Q: The target is the RNA-binding protein KhpA from the Terrabacteria group: MEQLISYIVKSLVDNPEKVEITTENESEKVVIVRVVVDPSDLGKVIGKGGKIANSIRTIIKSASAKSGRRFIVKISE

The starting antibody Fv, numbered sequentially along each chain, is: VH: EVQLVESGGGLVQPGGSLRLSCAASGFNLKYYYIHWVRQAPGKGLEWVAATQPYYGDTTYADSVKGRFTISADTSKNTAYLQMNSLRAEDTAVYYCARLQLKPLIDNEYWGQGTLVTVSS VL: DIQMTQSPSSLSASVGDRVTITCRASQSIDDQLAWYQQKPGKAPKLLIYSDDILESGVPSRFSGSRSGTDFTLTISSLQPEDFATYYCQQELEGYTFGQGTKVEIK

A model of the two together, with the target as the first chain:
């Protein structure tokens, strides 16, 4: 899951070398994936009307559907 | 640290206009969705408008469309709410907020609020 | 706009009680639902996002659940500091709040 999220985010941003990814288990069934990006890249990850952020959410939900675990991506600067 | 500070509230007559400001510090406002949320005295929360200055996106609640305009000046790191054709039902505390967008953005922050009173 | 119908409008409970608050969305919003707590004179505080994920620093006595378009906030053992008004908010299209539920301690 981390590799998928890393690939997606790095393909969207101008500063892929500044992308940092960490994970934490919030509970037995919830994993938080924290993605730090350069501040100037936040708009690219959110997208116009939030469309990119919504697409990322949909992809992650679909890719994790059979794992029995819920992956929550949090992007920050 | 991240802070949002609203200003520009006050007393105005029905049909009048007022401009609220939301000064941001600790982050670049350009890259985030900034919201206005209001709360009439003794009443619940009502979302008013949002903007993402990077793309120039704006959205409005049905109750304010055509009367209110949300905008931003990224050089001043400040968002604005221009309120025209004010009515008594617009009386509220107006909050500026950076809300968590569909859990992709980690933290959210609220200002302290500014009071707008629309009264004859 | 998507309407959020929140109930009850108010309730009274004793310290230690289990408290349940519900919201119903006027259409499917998947899991895009947040719960807020607001105390008098303060800005709202996010408790739960994505219908059941606790925000950092929120006590574990708070929990969220979903069944279709019905969403529930539960406080498993009410504490004196939980006296507040609670709001749900949908985040799918617009950012509409429910009407609020005032929780009063007996």
């Amino acid at each position: 899951m981390e590799q998928l999220i890393s690939y997606i985010v790095k393909s969207l941003v101008d500063n892929p070398e500044k992308v940092e990814i960490t994970t934490e288990n919030e509970s037995e069934k919830v994993v938080i994936v924290r993605v730090v990006v350069d501040p100037s890249d936040l708009g690219k990850v959110i997208g116009k009307g939030g469309k990119i952020a919504n697409s990322i959410r949909t992809i992650i939900k679909s890719a994790s559907a059979k794992s029995g675990r819920r992956f929550i991506v949090k992007i920050s600067e | 640290e991240v802070q949002l500070v609203e200003s520009g509230g006050g007393l105005v007559q029905p049909g009048g206009s007022l401009r609220l400001s939301c000064a941001a510090s600790g982050f670049n406002l350009k890259y985030y969705y900034i919201h206005w949320v209001r709360q009439a005295p003794g009443k619940g929360l009502e979302w008013v408008a949002a903007t993402q200055p990077y793309y120039g996106d704006t959205t409005y609640a049905d109750s304010v469309k055509g009367r209110f305009t949300i905008s931003a000046d990224t050089s001043k790191n400040t968002a604005y709410l221009q309120m025209n054709s004010l009515r008594a039902e617009d009386t509220a505390v107006y909050y500026c907020a950076r809300l968590q967008l569909k859990p992709l953005i980690d933290n959210e922050y609220w200002g302290q609020g500014t009071l707008v009173t629309v009264s004859s | 706009d998507i309407q959020m119908t929140q109930s009850p409008s108010s309730l009274s409970a004793s310290v230690g009680d289990r408290v349940t608050i519900t919201c119903r969305a006027s259409q499917s919003i998947d899991d895009q639902l947040a719960w807020y707590q607001q105390k008098p004179g303060k800005a709202p505080k996010l408790l739960i996002y994505s219908d059941d994920i606790l925000e950092s620093g929120v006590p574990s006595r708070f929990s969220g659940s979903r069944s279709g378009t019905d969403f529930t906030l539960t406080i498993s053992s009410l504490q004196p500091e939980d006296f507040a008004t609670y709001y749900c908010q949908q985040e799918l299209e617009g950012y509409t709040f429910g009407q609020g539920t005032k929780v009063e301690i007996k």

A: All structures and binding outcomes here come from computed predictions rather than measurements.

Q: Heavy-chain Tyr55 rests on the target's Gly47 and Lys48, while Asp57 touches Lys48 and hydrogen-bonds to Gly49's backbone. Is binding lost with Tyr55→Arg and Asp57→Tyr?

A: Yes, predicted binding declines sharply. Tyr57 covers target Gly47 and Lys48 without that hydrogen bond, and Arg55 sits near target Lys44, probably repelling it. The starting design stays.

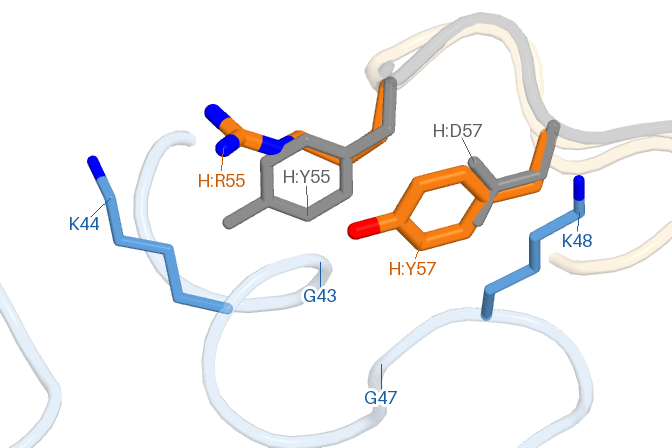
Heavy-chain Tyr55→Arg and Asp57→Tyr near target Lys44, Gly47 and Lys48, with the old binder overlaid on the new pose, old side chains gray, new ones orange and target residues blue. Each close-up shows one of several predicted models, with close polar atoms joined by dashes; the text counts only contacts that most of the models share.

Q: Heavy-chain Ile105 touches target Ile46, light-chain Ser50 makes a backbone hydrogen bond with target Arg70, and light-chain Glu55 pairs with target Lys74. Does the Ile105→Leu, Ser50→Glu, Glu55→Ile mutant retain less affinity?

A: Yes, it is predicted to retain less. Leu105 keeps its contact and Glu50 pairs with target Arg57 and Arg70. However, Lys74 loses both its salt bridge and its contacts with light-chain Tyr49, which may outweigh the gains.

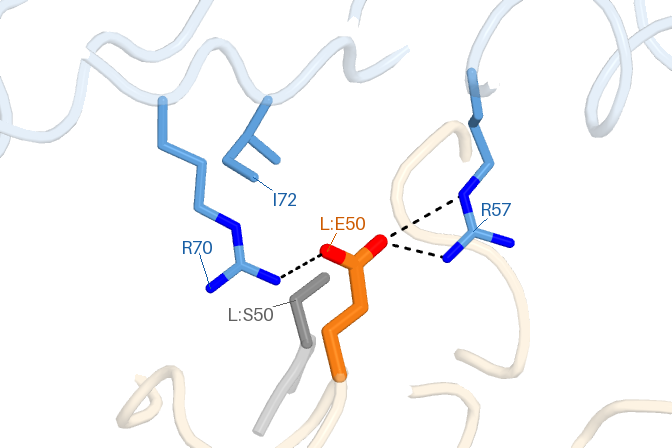
Light-chain Ser50→Glu beside target Arg57, Arg70 and Ile72.

Q: Heavy-chain Asn28 has no steady contact, and Tyr31 lies against target Pro39, Ser40 and Leu42. Heavy-chain Leu104 touches target Ala53 and Val73 and bonds backbone to backbone with Ile75. Where does Asn28→Thr, Tyr31→Glu, Leu104→Phe land?

A: Above the start in the predictions, so it carries forward. Thr28 grazes target Glu77, and Glu31 adds a hydrogen bond to target Gly43's backbone. Phe104 extends to target Ile56 and Arg57, plausibly filling the space between helix and strand better, though the swaps share the credit.

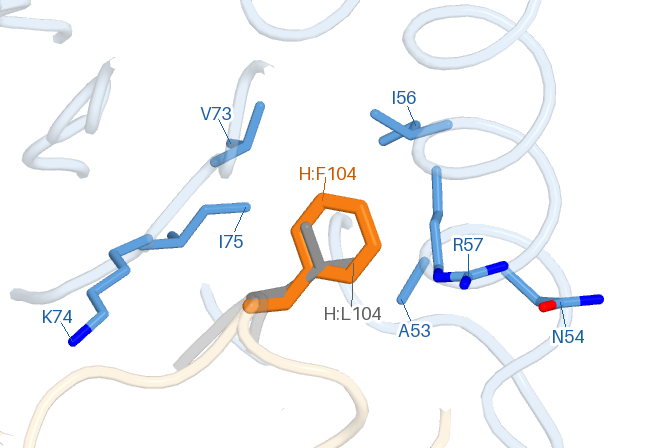
Heavy-chain Leu104→Phe among target Ala53, Ile56, Arg57 and Val73.

Q: Heavy-chain Phe104 occupies that pocket, and Tyr32 touches target Leu42 and hydrogen-bonds to Glu77. Light-chain Asp30 pairs with target Arg57 and Lys61. Would binding be better or worse after Tyr32→Glu, Phe104→Glu and Asp30→Asn?

A: Far worse, the predictions suggest, with no reliable pose. Burying a charge in a greasy pocket, putting an acid beside Glu77 and removing salt bridges could all contribute.

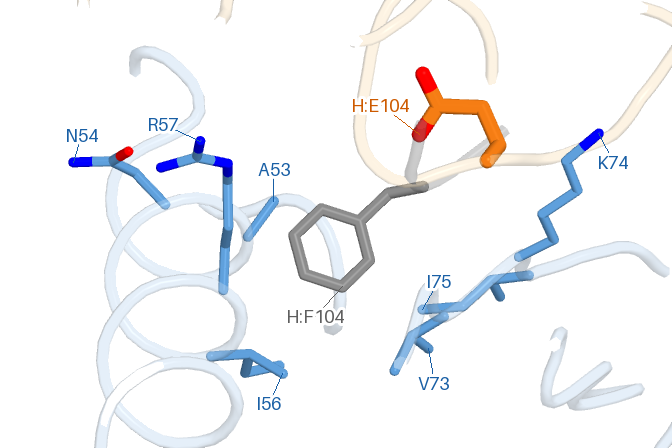
Heavy-chain Phe104→Glu overlaid on the earlier pose, near target Ala53, Ile56 and Val73.

Q: Heavy-chain Glu31 bonds to target Gly43, and Phe104 reaches target Ile56 and Val73. Tell me whether Glu31→Lys with Phe104→Ile leaves binding better or worse.

A: Much worse, as modelled. Lys31 bonds to target Pro39's backbone and pairs with Glu77, but leaves Gly43. Ile104 touches only target Ala53 and Ile75, probably underfilling the pocket.

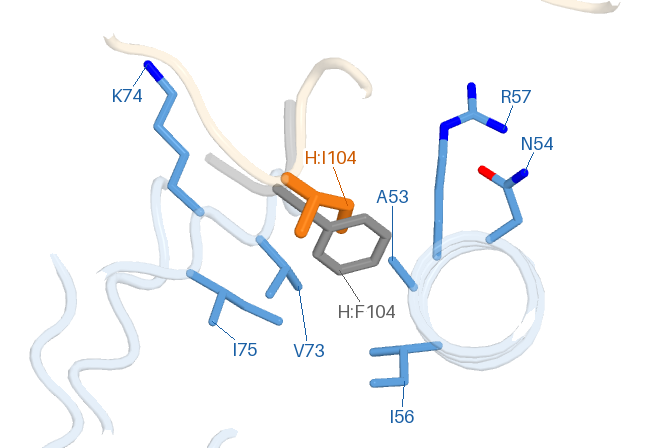
Heavy-chain Phe104→Ile near target Ala53, Ile56, Val73 and Ile75.

Q: Next to heavy-chain Phe104 in its pocket, Ile105 rests on target Ile46. Which way does binding move with Phe104→Val and Ile105→Trp?

A: Downward: predicted binding deteriorates. Val104 touches only target Ile75 and loses the backbone bond, while Trp105 moves to target Lys74. Both hydrophobic anchors appear displaced.

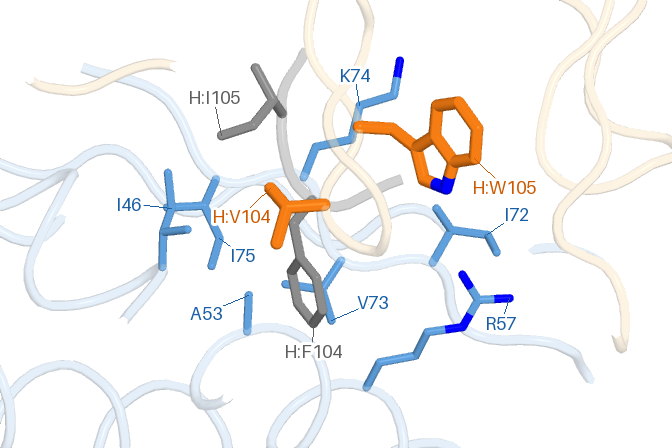
Heavy-chain Phe104→Val and Ile105→Trp near target Ile46, Lys74 and Ile75.

Q: Heavy-chain Tyr54 touches target Gly43 and bonds to Lys44, heavy-chain Asp106 pairs with target Arg34 and Lys74, and light-chain Asp52 pairs with target Arg70. Is binding lost with Tyr54→Arg, Asp106→Leu and Asp52→Tyr?

A: No, it is predicted to be preserved, and the best design so far stays. Arg54 bonds to target Ser40's backbone despite nearby Lys44, Leu106 meets target Ile75, and Tyr52 covers target Val30 and Arg70. These contacts may offset the lost salt bridges.

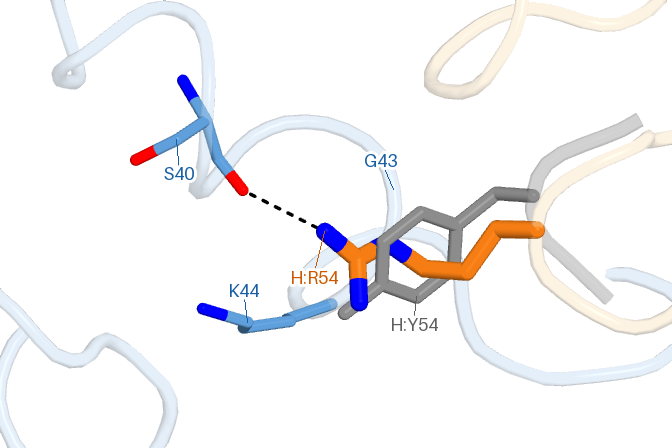
Heavy-chain Tyr54→Arg beside target Ser40, Gly43 and Lys44.

Q: Heavy-chain Tyr55 and Asp57 hold the target's Gly47–Gly49 loop. Does the Tyr55→Ile, Asp57→Pro mutant retain less affinity?

A: Yes, far less is expected, and no dependable pose emerges. Proline cannot replace aspartate's hydrogen bond and may distort the binder's loop, while isoleucine lacks tyrosine's flat face.

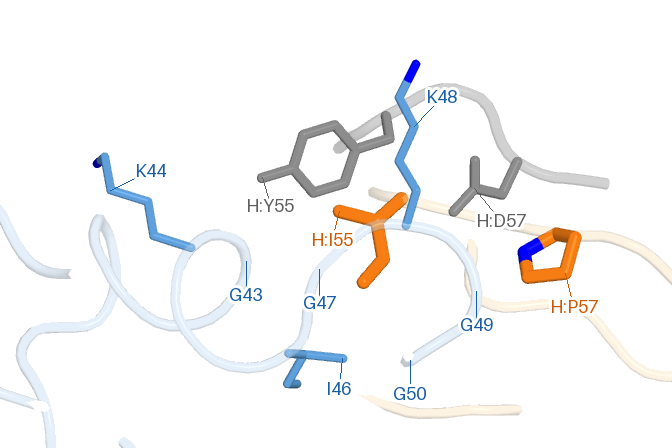
Heavy-chain Tyr55→Ile and Asp57→Pro near target Gly47, Lys48 and Gly49.

Q: Heavy-chain Tyr55 covers target Gly47 and Lys48, and Ile105 touches target Ile46. Where does Tyr55→Val with Ile105→Tyr land?

A: Well below the best design so far, by prediction. Val55 touches target Gly43 and Gly47 but misses Lys48. Tyr105 shifts to target Ile72 and Lys74, and Lys74 loses its salt bridges. As with tryptophan, a ring seems a poor fit at 105.

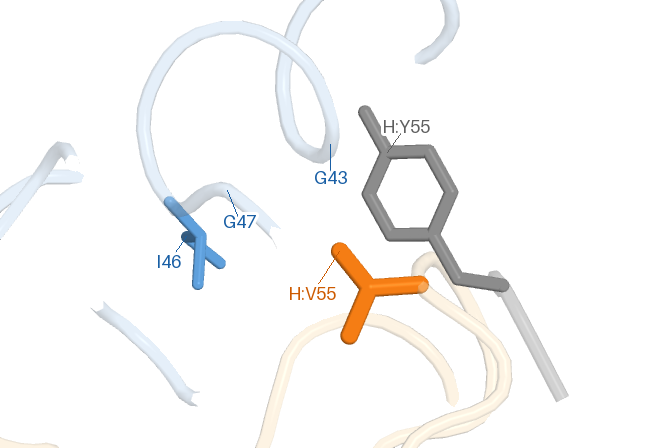
Heavy-chain Tyr55→Val near target Gly43, Ile46 and Gly47, with the old binder overlaid on the new pose.

Q: Light-chain Asp30 pairs with target Arg57 and Lys61, Asp52 pairs with target Arg70, and Ile53 touches target Val30 and Arg70. Would binding be better or worse after Asp30→Ile, Asp52→Asn and Ile53→Lys?

A: Far worse in the model, which finds no trustworthy pose. Removing two acids and adding a lysine probably clashes with this positive surface.

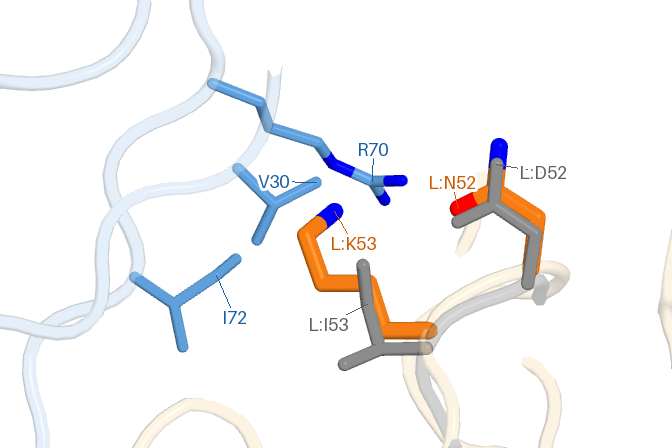
Light-chain Ile53→Lys and Asp52→Asn overlaid on the earlier pose, near target Val30, Arg70 and Ile72.

Q: Heavy-chain Lys102 only brushes target Asn54 and Arg57, and Pro103 touches target Ile72. Tell me whether Lys102→Tyr with Pro103→Gly leaves binding better or worse.

A: Better, as computed, and both swaps are kept. Tyr102 lies against target Arg57, Gly103's backbone bonds to target Lys74, and heavy-chain Phe104 reaches target Val45. Shedding a positive charge and freeing the backbone may help the loop settle, even though some contacts are lost.

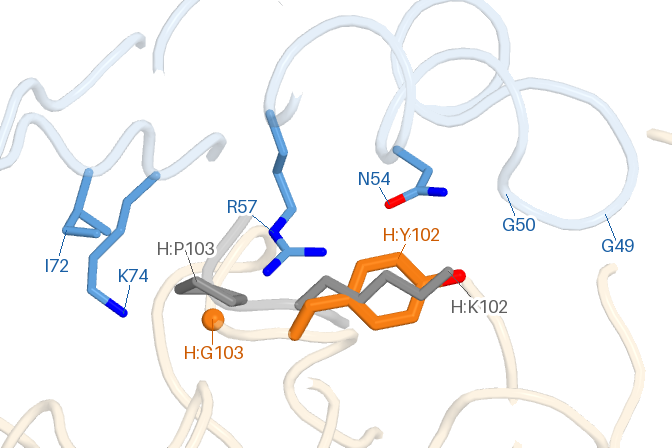
Heavy-chain Lys102→Tyr and Pro103→Gly near target Asn54, Arg57, Ile72 and Lys74.

Q: Heavy-chain Tyr32 touches target Leu42 and Glu77, and Asp57 bonds to target Gly49. Which way does binding move with Tyr32→Lys and Asp57→Gln?

A: Steeply downward in the predictions. Lys32 keeps Leu42 and pairs with Glu77, while Gln57 touches target Lys48 but drops the Gly49 bond. Losing that bond or the ring could be responsible.

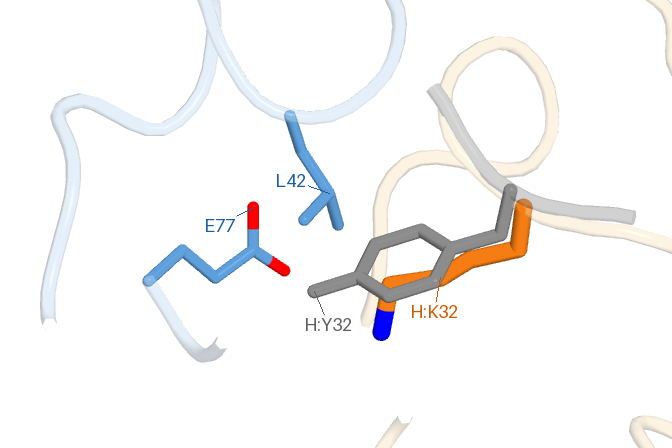
Heavy-chain Tyr32→Lys beside target Leu42 and Glu77.

Q: Light-chain Gln32 grazes target Asn54 and Arg57, and Ile53 touches target Arg70. Is binding lost with Gln32→Tyr and Ile53→Leu?

A: No, a gain is predicted, and this becomes the best design so far. Tyr32 hydrogen-bonds to both Asn54 and Arg57 and lies against the arginine. Leu53 spans target Val30, Arg70 and Ile72. Both seem to tighten loose contacts.

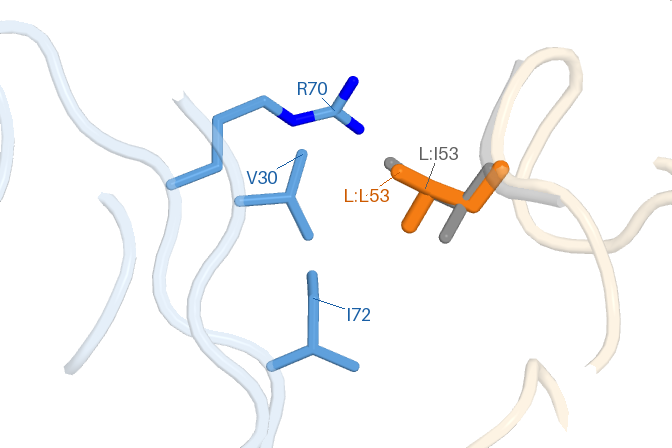
Light-chain Ile53→Leu beside target Val30, Arg70 and Ile72.

Q: Heavy-chain Tyr32 hydrogen-bonds to target Glu77, and Phe104 touches target Val45, Ala53, Ile56, Val73 and Ile75. Does the Tyr32→Phe, Phe104→Met mutant retain less affinity?

A: No, predicted affinity is about the same, so neither swap is kept. Phe32 still touches target Leu42 and Glu77, suggesting the hydroxyl is dispensable. Met104 keeps the backbone bond and most pocket contacts, so a long, flexible hydrophobe apparently serves too.

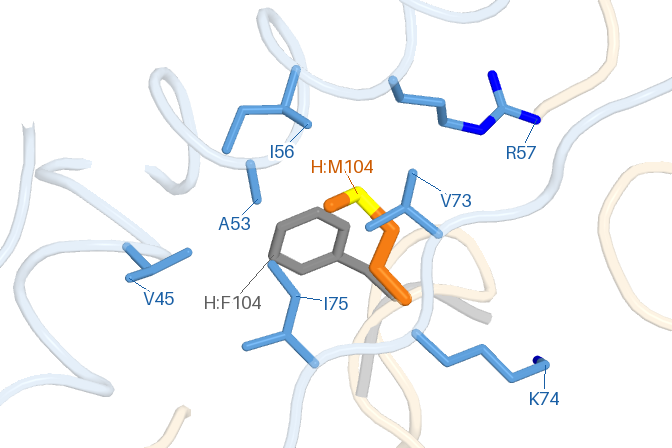
Heavy-chain Phe104→Met among target Val45, Ala53, Ile56, Val73 and Ile75.

Q: Heavy-chain Glu31 bonds to target Gly43's backbone, while Tyr102 touches target Arg57 and bonds to Asn54. Where does Glu31→Tyr with Tyr102→Gly land?

A: Below the best design so far, as modelled. Tyr31 covers target Pro39, Ser40, Leu42 and Gly43 without the hydrogen bond, and Gly102 scarcely reaches Arg57. Either loss could explain the drop.

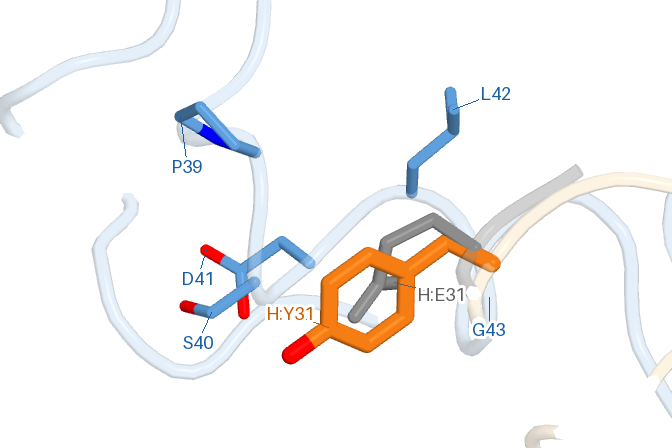
Heavy-chain Glu31→Tyr near target Pro39, Ser40, Leu42 and Gly43.

Q: Which design is best overall?

A: The one that adds light-chain Tyr32 and Leu53 to heavy-chain Thr28, Glu31, Tyr102, Gly103 and Phe104. It has a confidently modelled interface and is predicted to bind far better than the start: VH: EVQLVESGGGLVQPGGSLRLSCAASGFTLKEYYIHWVRQAPGKGLEWVAATQPYYGDTTYADSVKGRFTISADTSKNTAYLQMNSLRAEDTAVYYCARLQLYGFIDNEYWGQGTLVTVSS VL: DIQMTQSPSSLSASVGDRVTITCRASQSIDDYLAWYQQKPGKAPKLLIYSDDLLESGVPSRFSGSRSGTDFTLTISSLQPEDFATYYCQQELEGYTFGQGTKVEIK

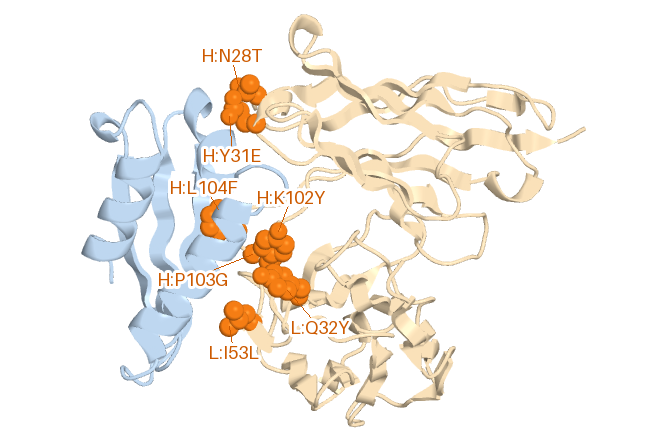
The final complex, with the target pale blue, the binder pale orange and side chains that differ from the start shown as orange spheres.

Q: What does this target want from a binder?

A: The swaps came in groups, so each position's role is inferred. The predictions favor phenylalanine or methionine at heavy-chain 104, filling the pocket around target Ala53, Ile56 and Val73 while its backbone bonds to Ile75. Beside it, they favor heavy-chain Gly103 and Ile105. Tyrosines at heavy-chain 102 and light-chain 32 suit target Asn54 and Arg57, and light-chain Leu53 suits target Val30 and Ile72.

They also favor heavy-chain Glu31 by target Gly43, a ring at heavy-chain 32 by target Leu42, and heavy-chain Tyr55 and Asp57 on the target's glycine-rich loop. Light-chain acids complement target Arg57, Lys61 and Arg70, though some salt bridges can be traded for packing.

They disfavor charged or short, branched residues at heavy-chain 104, rings at 105, replacing heavy-chain Tyr55 or Asp57, and making the light chain more positive against this basic surface.